Nanobody substitutions at a mixed polar and hydrophobic site on a VOC domain-containing protein

This site on a VOC domain-containing protein posed a problem of mixed chemistry. Acidic side chains lay beside aromatic and aliphatic ones, and loops offered exposed backbone, so a binder had to cover hydrophobic surface without stranding polar groups. All structures and outcomes here were computed rather than measured.

Target: MTIRPFHVAFPVINLEETRYFYETILGCTVGRTSEHWIDFNLFGHQITAHLCSKNSHEVSVNLVDGKKVPVQHWGVILEMKEWQVLAEKLKASQITFVIEPYLRFKGEVGEQATMFFLDPSGNALEFKAFRDDQSIFAK

Starting nanobody: EVQLVESGGGLVQTGGSLRLSCTASGSISNIHRMGWYRQVPGTQYELVAGIFNYGFITYEDSVKGRFTISRDNAKNTLYLQMNSLKPEDTGMYYCAGLDLASLRWSWGQGTQVTVSS

Computed backbone of the complex, before any changes:
């Protein structure tokens, strides 16, 4: 059964640092670009970074309001081997994790790996993998 | 929560140099994006320079070629070398970053930089 690519768009504050993170560190290929956005291929899914206007009034409000990181996050459930390769690459690249790569329910049927980190603009990403993919939608 | 303390501000003539330091109470490797921000009186904060744990560096256009950001992880210290200073560089300079342990922004107290004509 073939699943069509997922699409998500997200705001960023600088396209050059965003491209470096997604292309060089995370390993995405770059698709279409413009002055105001970049498409990336994230494990077969299309994600689009949109440059947010940083006029003085909007920027000041956002910087002063340093409240909670948004609950919103996104990512891909990978094959376990792919997840481990990505985790090793990210550790070697010296990114800092919100939740370091670890295994939950180790040795059990529901065993899953997770890691949680931020992109340069503070967007939250989570990558997961399961020992048994039948557990992804288990009740 | 990490605490940040700036130092190195002062009064300097046009064309002069200053070096700002920001010392953290804990490991700066736990801070997502460290940067220097400035506020000119009556204006908003602007990012002057930022550095990521993975080494990528961003500069505001007006300071490129004049300012250099760097860090020393062993000393938990962030630096800003400011050369060829201009009167428009006058302002309060802050060290700030997102502390990943608390998921809250940490800001220093600020250090005043004044560039005389």
């Amino acid at each position: 059964m073939t699943i069509r690519p997922f699409h998500v768009a997200f705001p960023v504050i600088n396209l050059e640092e965003t491209r470096y993170f997604y292309e060089t560190i995370l390993g995405c290929t770059v698709g279409r670009t413009s002055e105001h956005w970049i498409d990336f291929n994230l494990f077969g899914h299309q994600i689009t970074a949109h440059l947010c206007s940083k006029n003085s009034h909007e920027v000041s409000v956002n910087l002063v309001d340093g409240k909670k990181v948004p609950v919103q996050h996104w990512g891909v459930i990978l094959e376990m081997k792919e997840w481990q390769v990505l985790a090793e690459k990210l550790k070697a690249s010296q990114i800092t994790f919100v939740i370091e790569p670890y295994l939950r329910f180790k040795g059990e049927v529901g065993e899953q790996a997770t890691m949680f980190f931020l992109d340069p603009s503070g967007n939250a990403l989570e990558f997961k993998a399961f020992r048994d993919d039948q557990s992804i939608f288990a009740k | 929560e990490v605490q940040l303390v700036e130092s190195g501000g002062g009064l300097v003539q046009t064309g002069g140099s200053l070096r700002l330091s920001c010392t953290a109470s804990g490991s700066i490797s736990n801070i997502h994006r460290m940067g220097w921000y400035r506020q000119v009186p009556g204006t908003q904060y602007e990012l002057v320079a930022g550095i990521f744990n993975y080494g990528f560096i961003t500069y505001e256009d007006s300071v490129k070629g004049r300012f250099t950001i760097s860090r020393d992880n062993a000393k938990n210290t962030l630096y800003l070398q400011m050369n060829s200073l201009k009167p428009e560089d006058t302002g309060m300079y802050y060290c700030a970053g997102l502390d990943l342990a608390s998921l809250r922004w940490s800001w220093g107290q600020g250090t005043q930089v004044t560039v005389s004509s």

Numbering is sequential along each chain, with no antibody scheme applied. Substitutions always refer to the binder.

Trial 1. The L103V variant was predicted to perform worse than the starting design. In CDR3, L103 had packed against target V69 and V98, whereas valine rested on P70 instead. Binder H32 gained a hydrogen bond to the backbone of target L118, but that apparently did not offset the shorter reach.

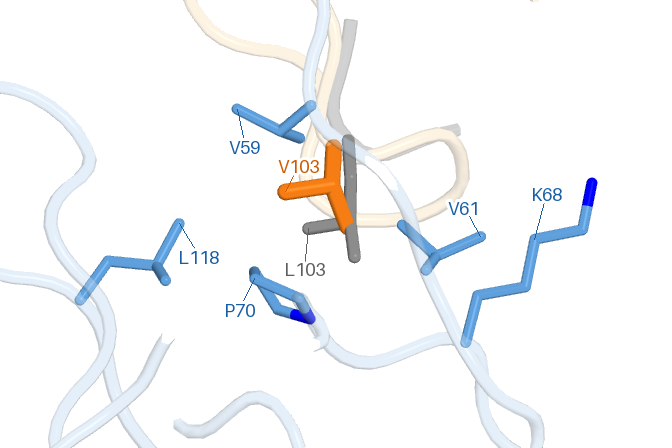
L103V near target K68, P70 and L118, with the old binder laid onto the new pose, the old side chain gray, the new one orange and target residues blue. In every panel, a dashed line is a polar contact in that particular model; the text follows the consensus of the predictions, so the two can differ.

Trial 2. H32N+R33F was examined next, and predicted binding was greatly diminished. In CDR1, H32 had packed on target L118 and hydrogen-bonded to the D119 backbone, while R33 had lain against target I13 and formed a salt bridge with E17. The variant could not be placed reliably, and neither substitution could be blamed alone.

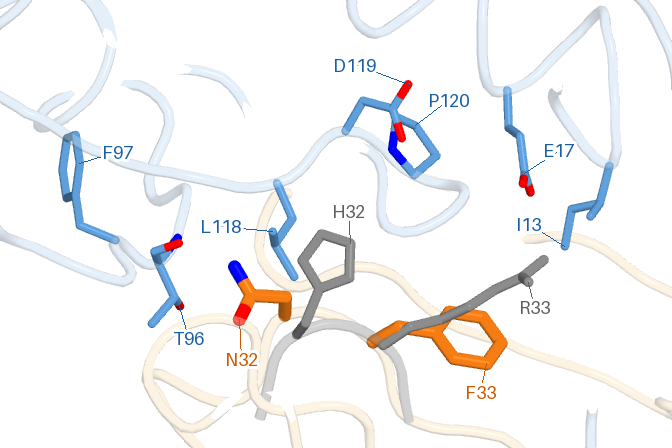
H32N+R33F laid onto the earlier pose, near target I13, E17, L118 and D119.

Trial 3. With L100V applied, binding was expected to strengthen. This CDR3 side chain kept its contact with target T96 and exchanged L118 for V98. A compact, branched group probably fitted that loop better. L100V was carried forward.

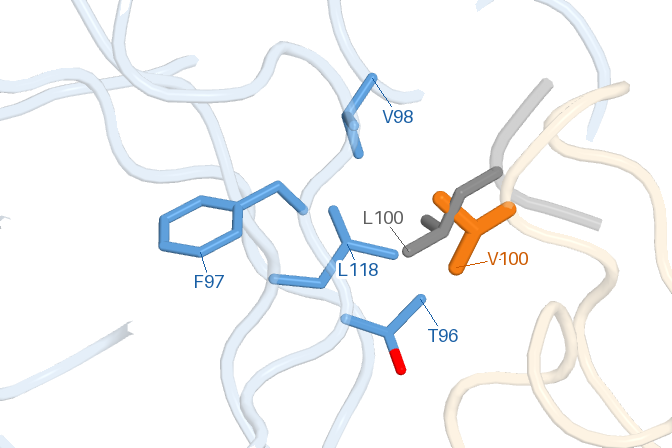
L100V beside target T96, V98 and L118.

Trial 4. For N53S+Y54I, the computed verdict was a large loss. In CDR2, N53 had hydrogen-bonded to target T96, which serine only grazed. Y54 had packed among target Y20, F21, I25 and I95, but isoleucine reached only Y20 and I95, and the binder shifted. Losing the ring may have left this hydrophobic patch underfilled, though the pairing prevented a firm attribution.

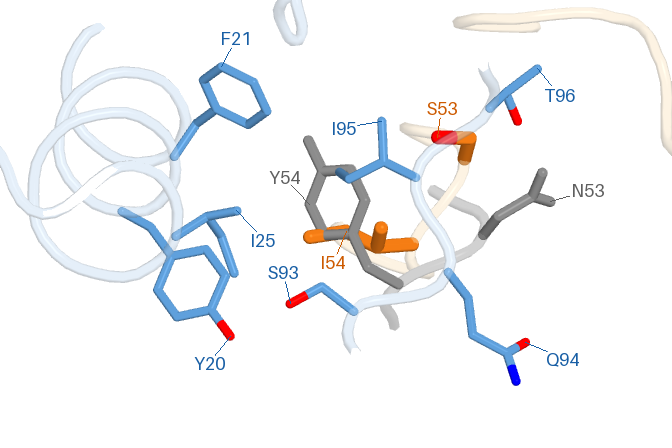
N53S+Y54I near target Y20, F21, I25, I95 and T96.

Trial 5. R33K+L98K improved predicted binding. K33 kept the salt bridge to target E17 but gave up arginine's packing on I13. In CDR3, L98 had packed on target L118, whereas lysine just brushed L118 and G122. Binder L103 also lost target V98. These thinner contacts did not explain the gain. Both substitutions were carried forward.

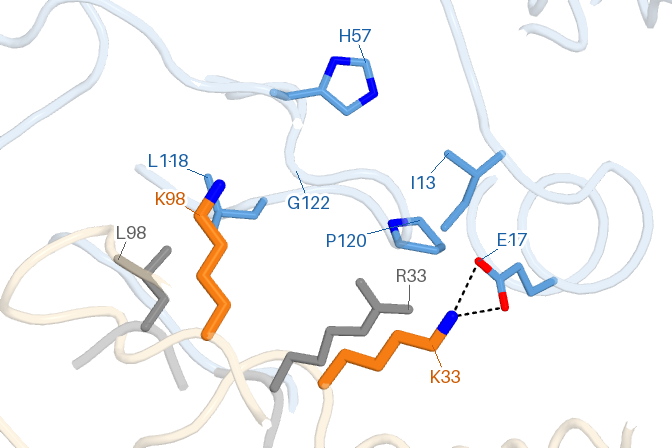
R33K+L98K near target I13, E17, L118 and G122.

Trial 6. Relative to the best design so far, S29T+F56L was predicted to bind worse. Position 29 in CDR1 kept its backbone hydrogen bond to target T96. In CDR2, F56 had covered target E16, E17 and Y20, and leucine lost E16. Binder H32 also stopped packing on target D119. A ring may have suited this helix face better, but F56L was not isolated.

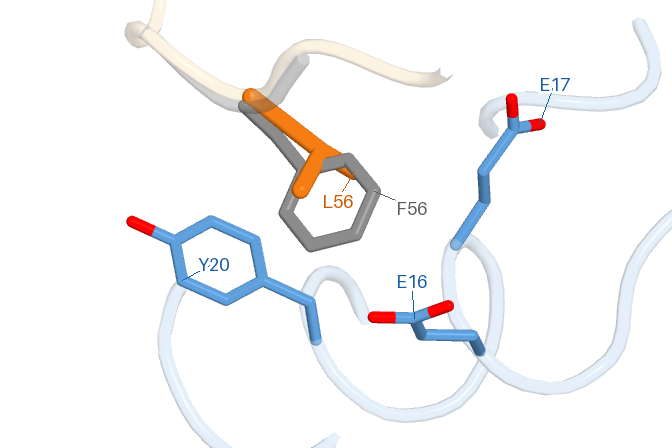
F56L beside target E16, E17 and Y20.

Trial 7. The F52V+F56L variant performed far worse in prediction than the best design so far. F52 in CDR2 had packed on target E17 and P120, and F56 on E16, E17 and Y20. No dependable binding arrangement emerged. Shrinking both rings probably removed too much of the surface covering this helix.

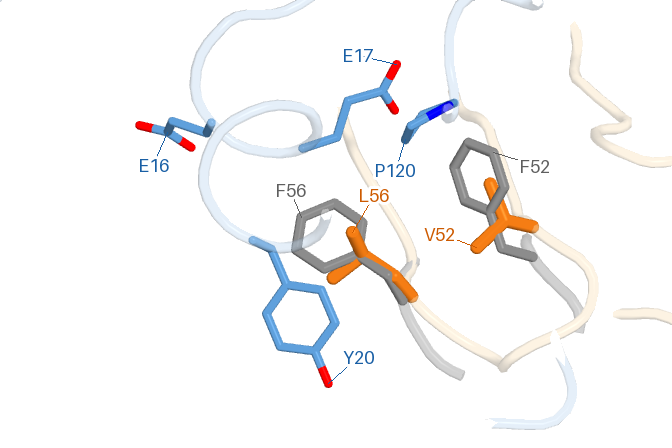
F52V+F56L near target E16, E17, Y20 and P120.

Trial 8. Y54I+S102K was examined, and modelled binding fell sharply. Y54 had occupied the hydrophobic patch around target F21, whereas S102 in CDR3 had hardly reached target K68. The variant's placement was uncertain. A lysine near K68 could have been repelled, but the loss shared with trial 4 pointed more toward the missing tyrosine.

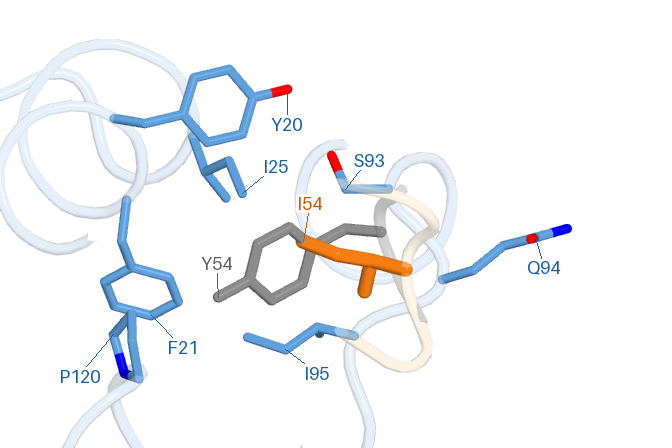
Y54I near target Y20, F21, I25 and I95.

Trial 9. With N53Q+L103T applied, binding was expected to weaken greatly. N53 had hydrogen-bonded to target T96, and L103 by then lay against target K68, V69 and P70. No trustworthy complex resulted. Glutamine may have been too long for its bond, or threonine too short and polar to replace leucine.

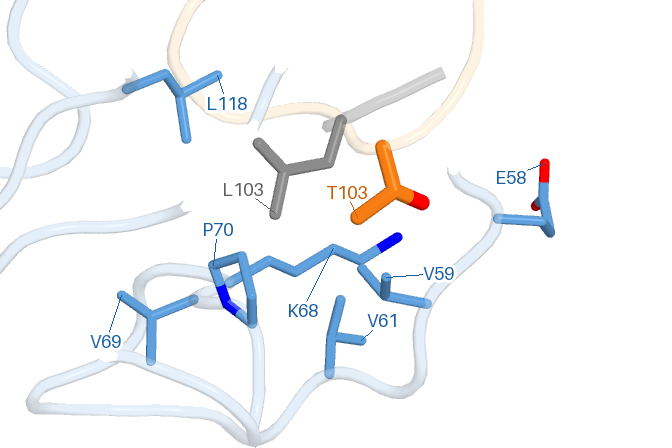
L103T laid onto the earlier pose, near target K68, V69 and P70.

Trial 10. For N53S+S102I, the computed verdict was a gain. Like asparagine, S53 hydrogen-bonded to target T96, and it added bonds to the backbone of Q94 and T96. Position 102 went from grazing target K68 to making no consistent contact. The design advanced despite losing H32's packing on target D119 and K33's salt bridge to target E17.

A small hydroxyl side chain nestling against the loop was the likeliest explanation, although it was not isolated. Serine had made no such bonds in trial 4, so it may have needed Y54 to position it. Both substitutions were carried forward.

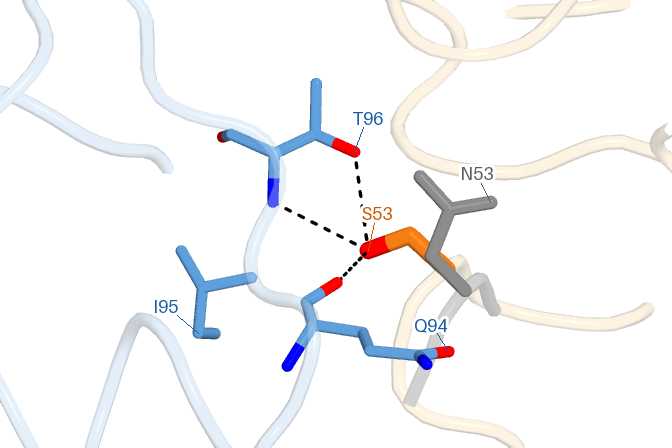
N53S beside target Q94, I95 and T96.

Trial 11. Y54N+F56Y severely impaired predicted binding. Y54 had packed on target Y20, F21, I25 and I95, and F56 on target E16, E17 and Y20. The variant had no credible placement. Small, polar asparagine seemed a poor match for the hydrophobic patch, while the change at 56 retained a ring.

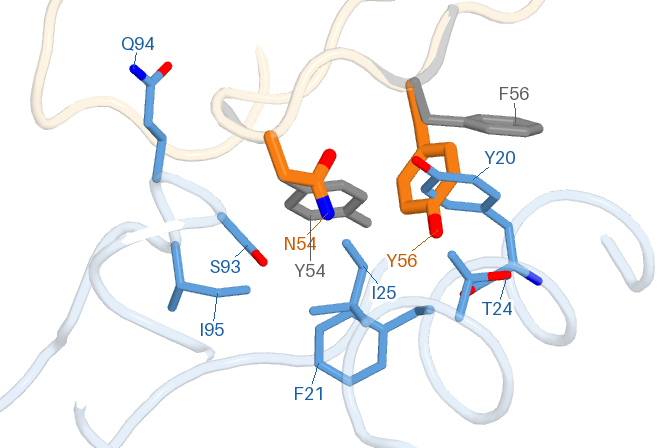
Y54N+F56Y laid onto the earlier pose, near target Y20, F21, I25 and I95.

Trial 12. Relative to the best design so far, N30S+F56Y was predicted to bind about the same. Position 30 in CDR1 only skimmed target T96 before and after. Y56 kept target E17 and Y20 but lost E16, as leucine had, so that contact alone was unlikely to explain trial 6. The tolerance of F56Y also implicated Y54N in trial 11. Neither substitution was kept.

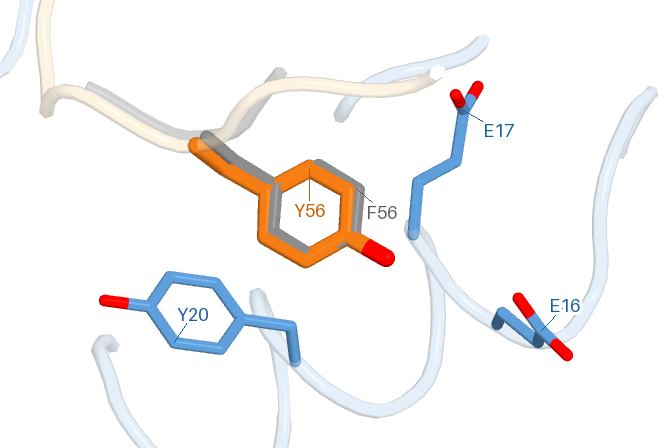
F56Y beside target E16, E17 and Y20.

Trial 13. The V100Y variant was predicted to perform far worse than the best design so far. Tyrosine kept valine's contacts with target T96 and V98, added F97 and L118, and hydrogen-bonded to the L118 backbone. However, the binder moved, and its H32 came off target L118. The bulky ring seemed to win local contacts at the expense of the overall fit.

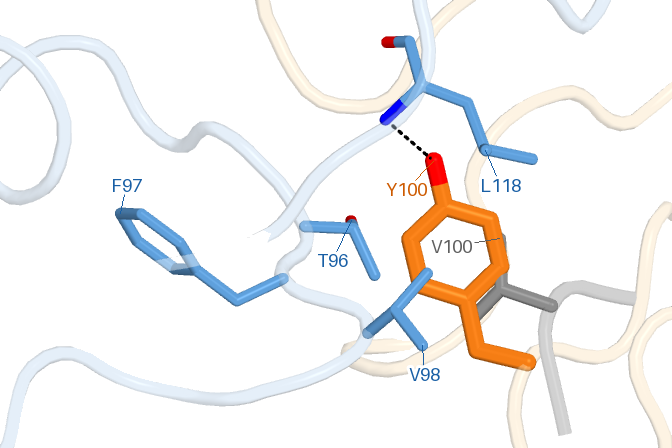
V100Y among target T96, F97, V98 and L118.

Trial 14. L103R was examined, and computed binding was greatly diminished. Leucine's packing on target K68, V69 and P70 gave way to glancing contacts with V59, P70, L118 and G122. Binder H32 gained a hydrogen bond to target T96 and binder V100 reached target L118, but S53 lost its bonds to T96. A long, charged side chain apparently settled poorly on this largely nonpolar surface.

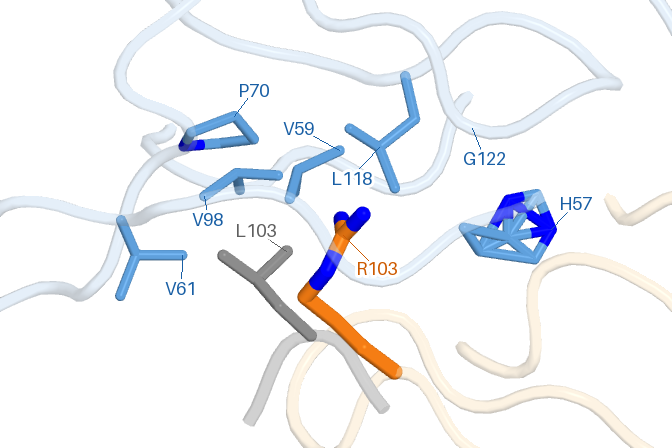
L103R near target V59, P70, L118 and G122.

Trial 15. With S53I+V100A applied, binding was expected to weaken sharply. S53 had hydrogen-bonded to target Q94 and T96, and V100 had packed on target T96 and V98. The variant could not be positioned with confidence. Isoleucine lacked the hydroxyl and alanine offered less surface, so both may have loosened the hold on this loop.

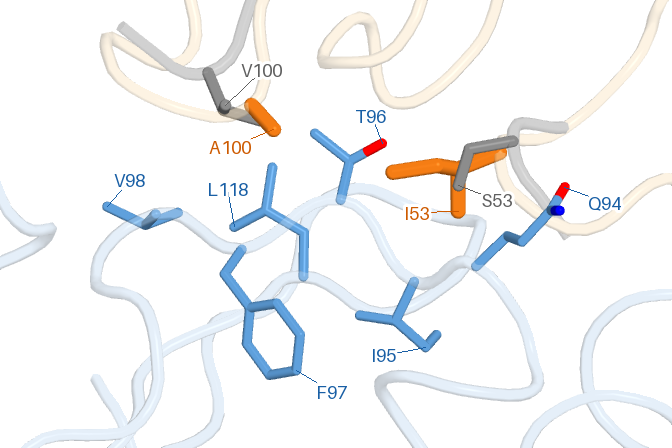
S53I+V100A laid onto the earlier pose, near target Q94, T96 and V98.

Trial 16. For S53V+T58D, the computed verdict was a large loss, with no reliable complex. Valine could not reproduce serine's side-chain hydrogen bonding to the target loop. T58 in CDR2, initially hydrogen-bonded to target E17, by then only brushed N14 and E17. Aspartate there may have added charge repulsion.

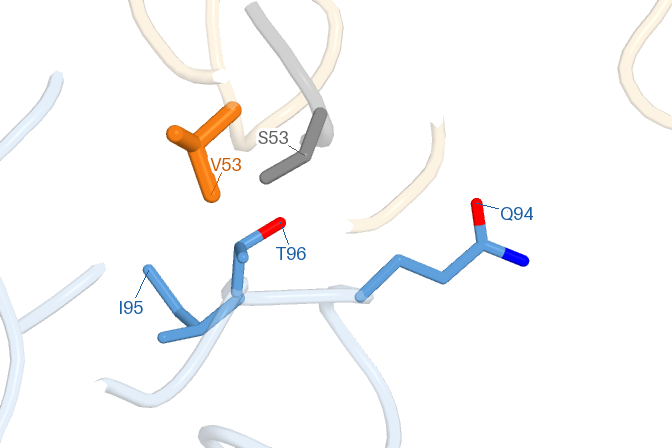
S53V laid onto the earlier pose, beside target Q94, I95 and T96.

Trial 17. I31S+S53L greatly impaired predicted binding and left the binder's position unresolved. I31 in CDR1 had made only slight contact with target T96, whereas S53 had bonded to target Q94 and T96. As in trials 15 and 16, a nonpolar residue at 53 probably left the loop's polar groups unpartnered, although each variant carried a second substitution.

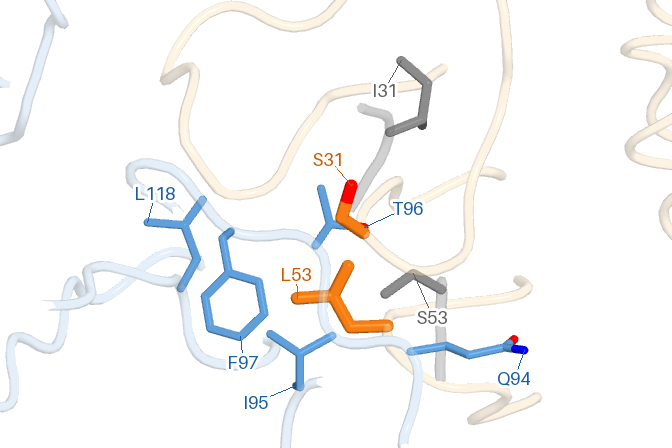
I31S+S53L laid onto the earlier pose, near target Q94, I95 and T96.

The best design overall came from trial 10 and carried R33K+N53S+L98K+L100V+S102I. It was predicted to bind far better than the start, with a confidently modelled interface.

Final nanobody: EVQLVESGGGLVQTGGSLRLSCTASGSISNIHKMGWYRQVPGTQYELVAGIFSYGFITYEDSVKGRFTISRDNAKNTLYLQMNSLKPEDTGMYYCAGKDVAILRWSWGQGTQVTVSS

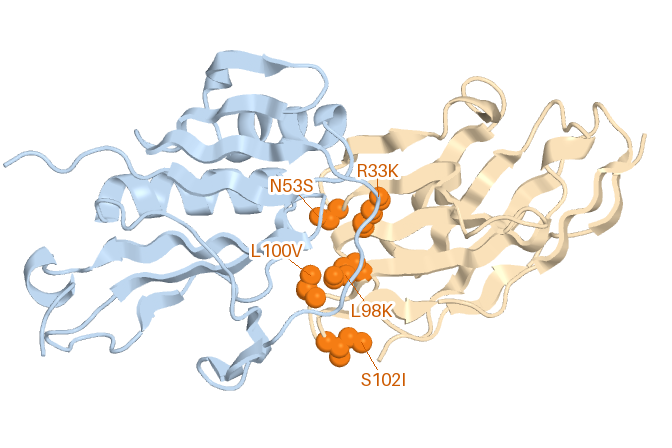
The final complex, with the target pale blue, the binder pale orange and side chains that differ from the start as orange spheres.

The predictions favored an aromatic CDR2: Y54 against target Y20, F21, I25 and I95, F52 against target E17 and P120, and phenylalanine or tyrosine at 56 along the helix bearing E17 and Y20. Beside these rings, they favored small, polar S53, hydrogen-bonded to target Q94 and T96.

In CDR3, they favored hydrophobic side chains of the appropriate size, with valine at 100 against target T96 and V98, and leucine at 103 against target K68, V69 and P70. Binder H32 and K98 packed on target L118 in the final model, with H32 also bonding to the D119 backbone. The salt bridge from binder position 33 appeared dispensable.

The clearest changes to avoid, each tested alone, were tyrosine at 100 and valine or arginine at 103. Paired substitutions also argued against removing the CDR2 rings or placing a longer or nonpolar side chain at 53. Added contacts were not favored when they disturbed the rest of the interface.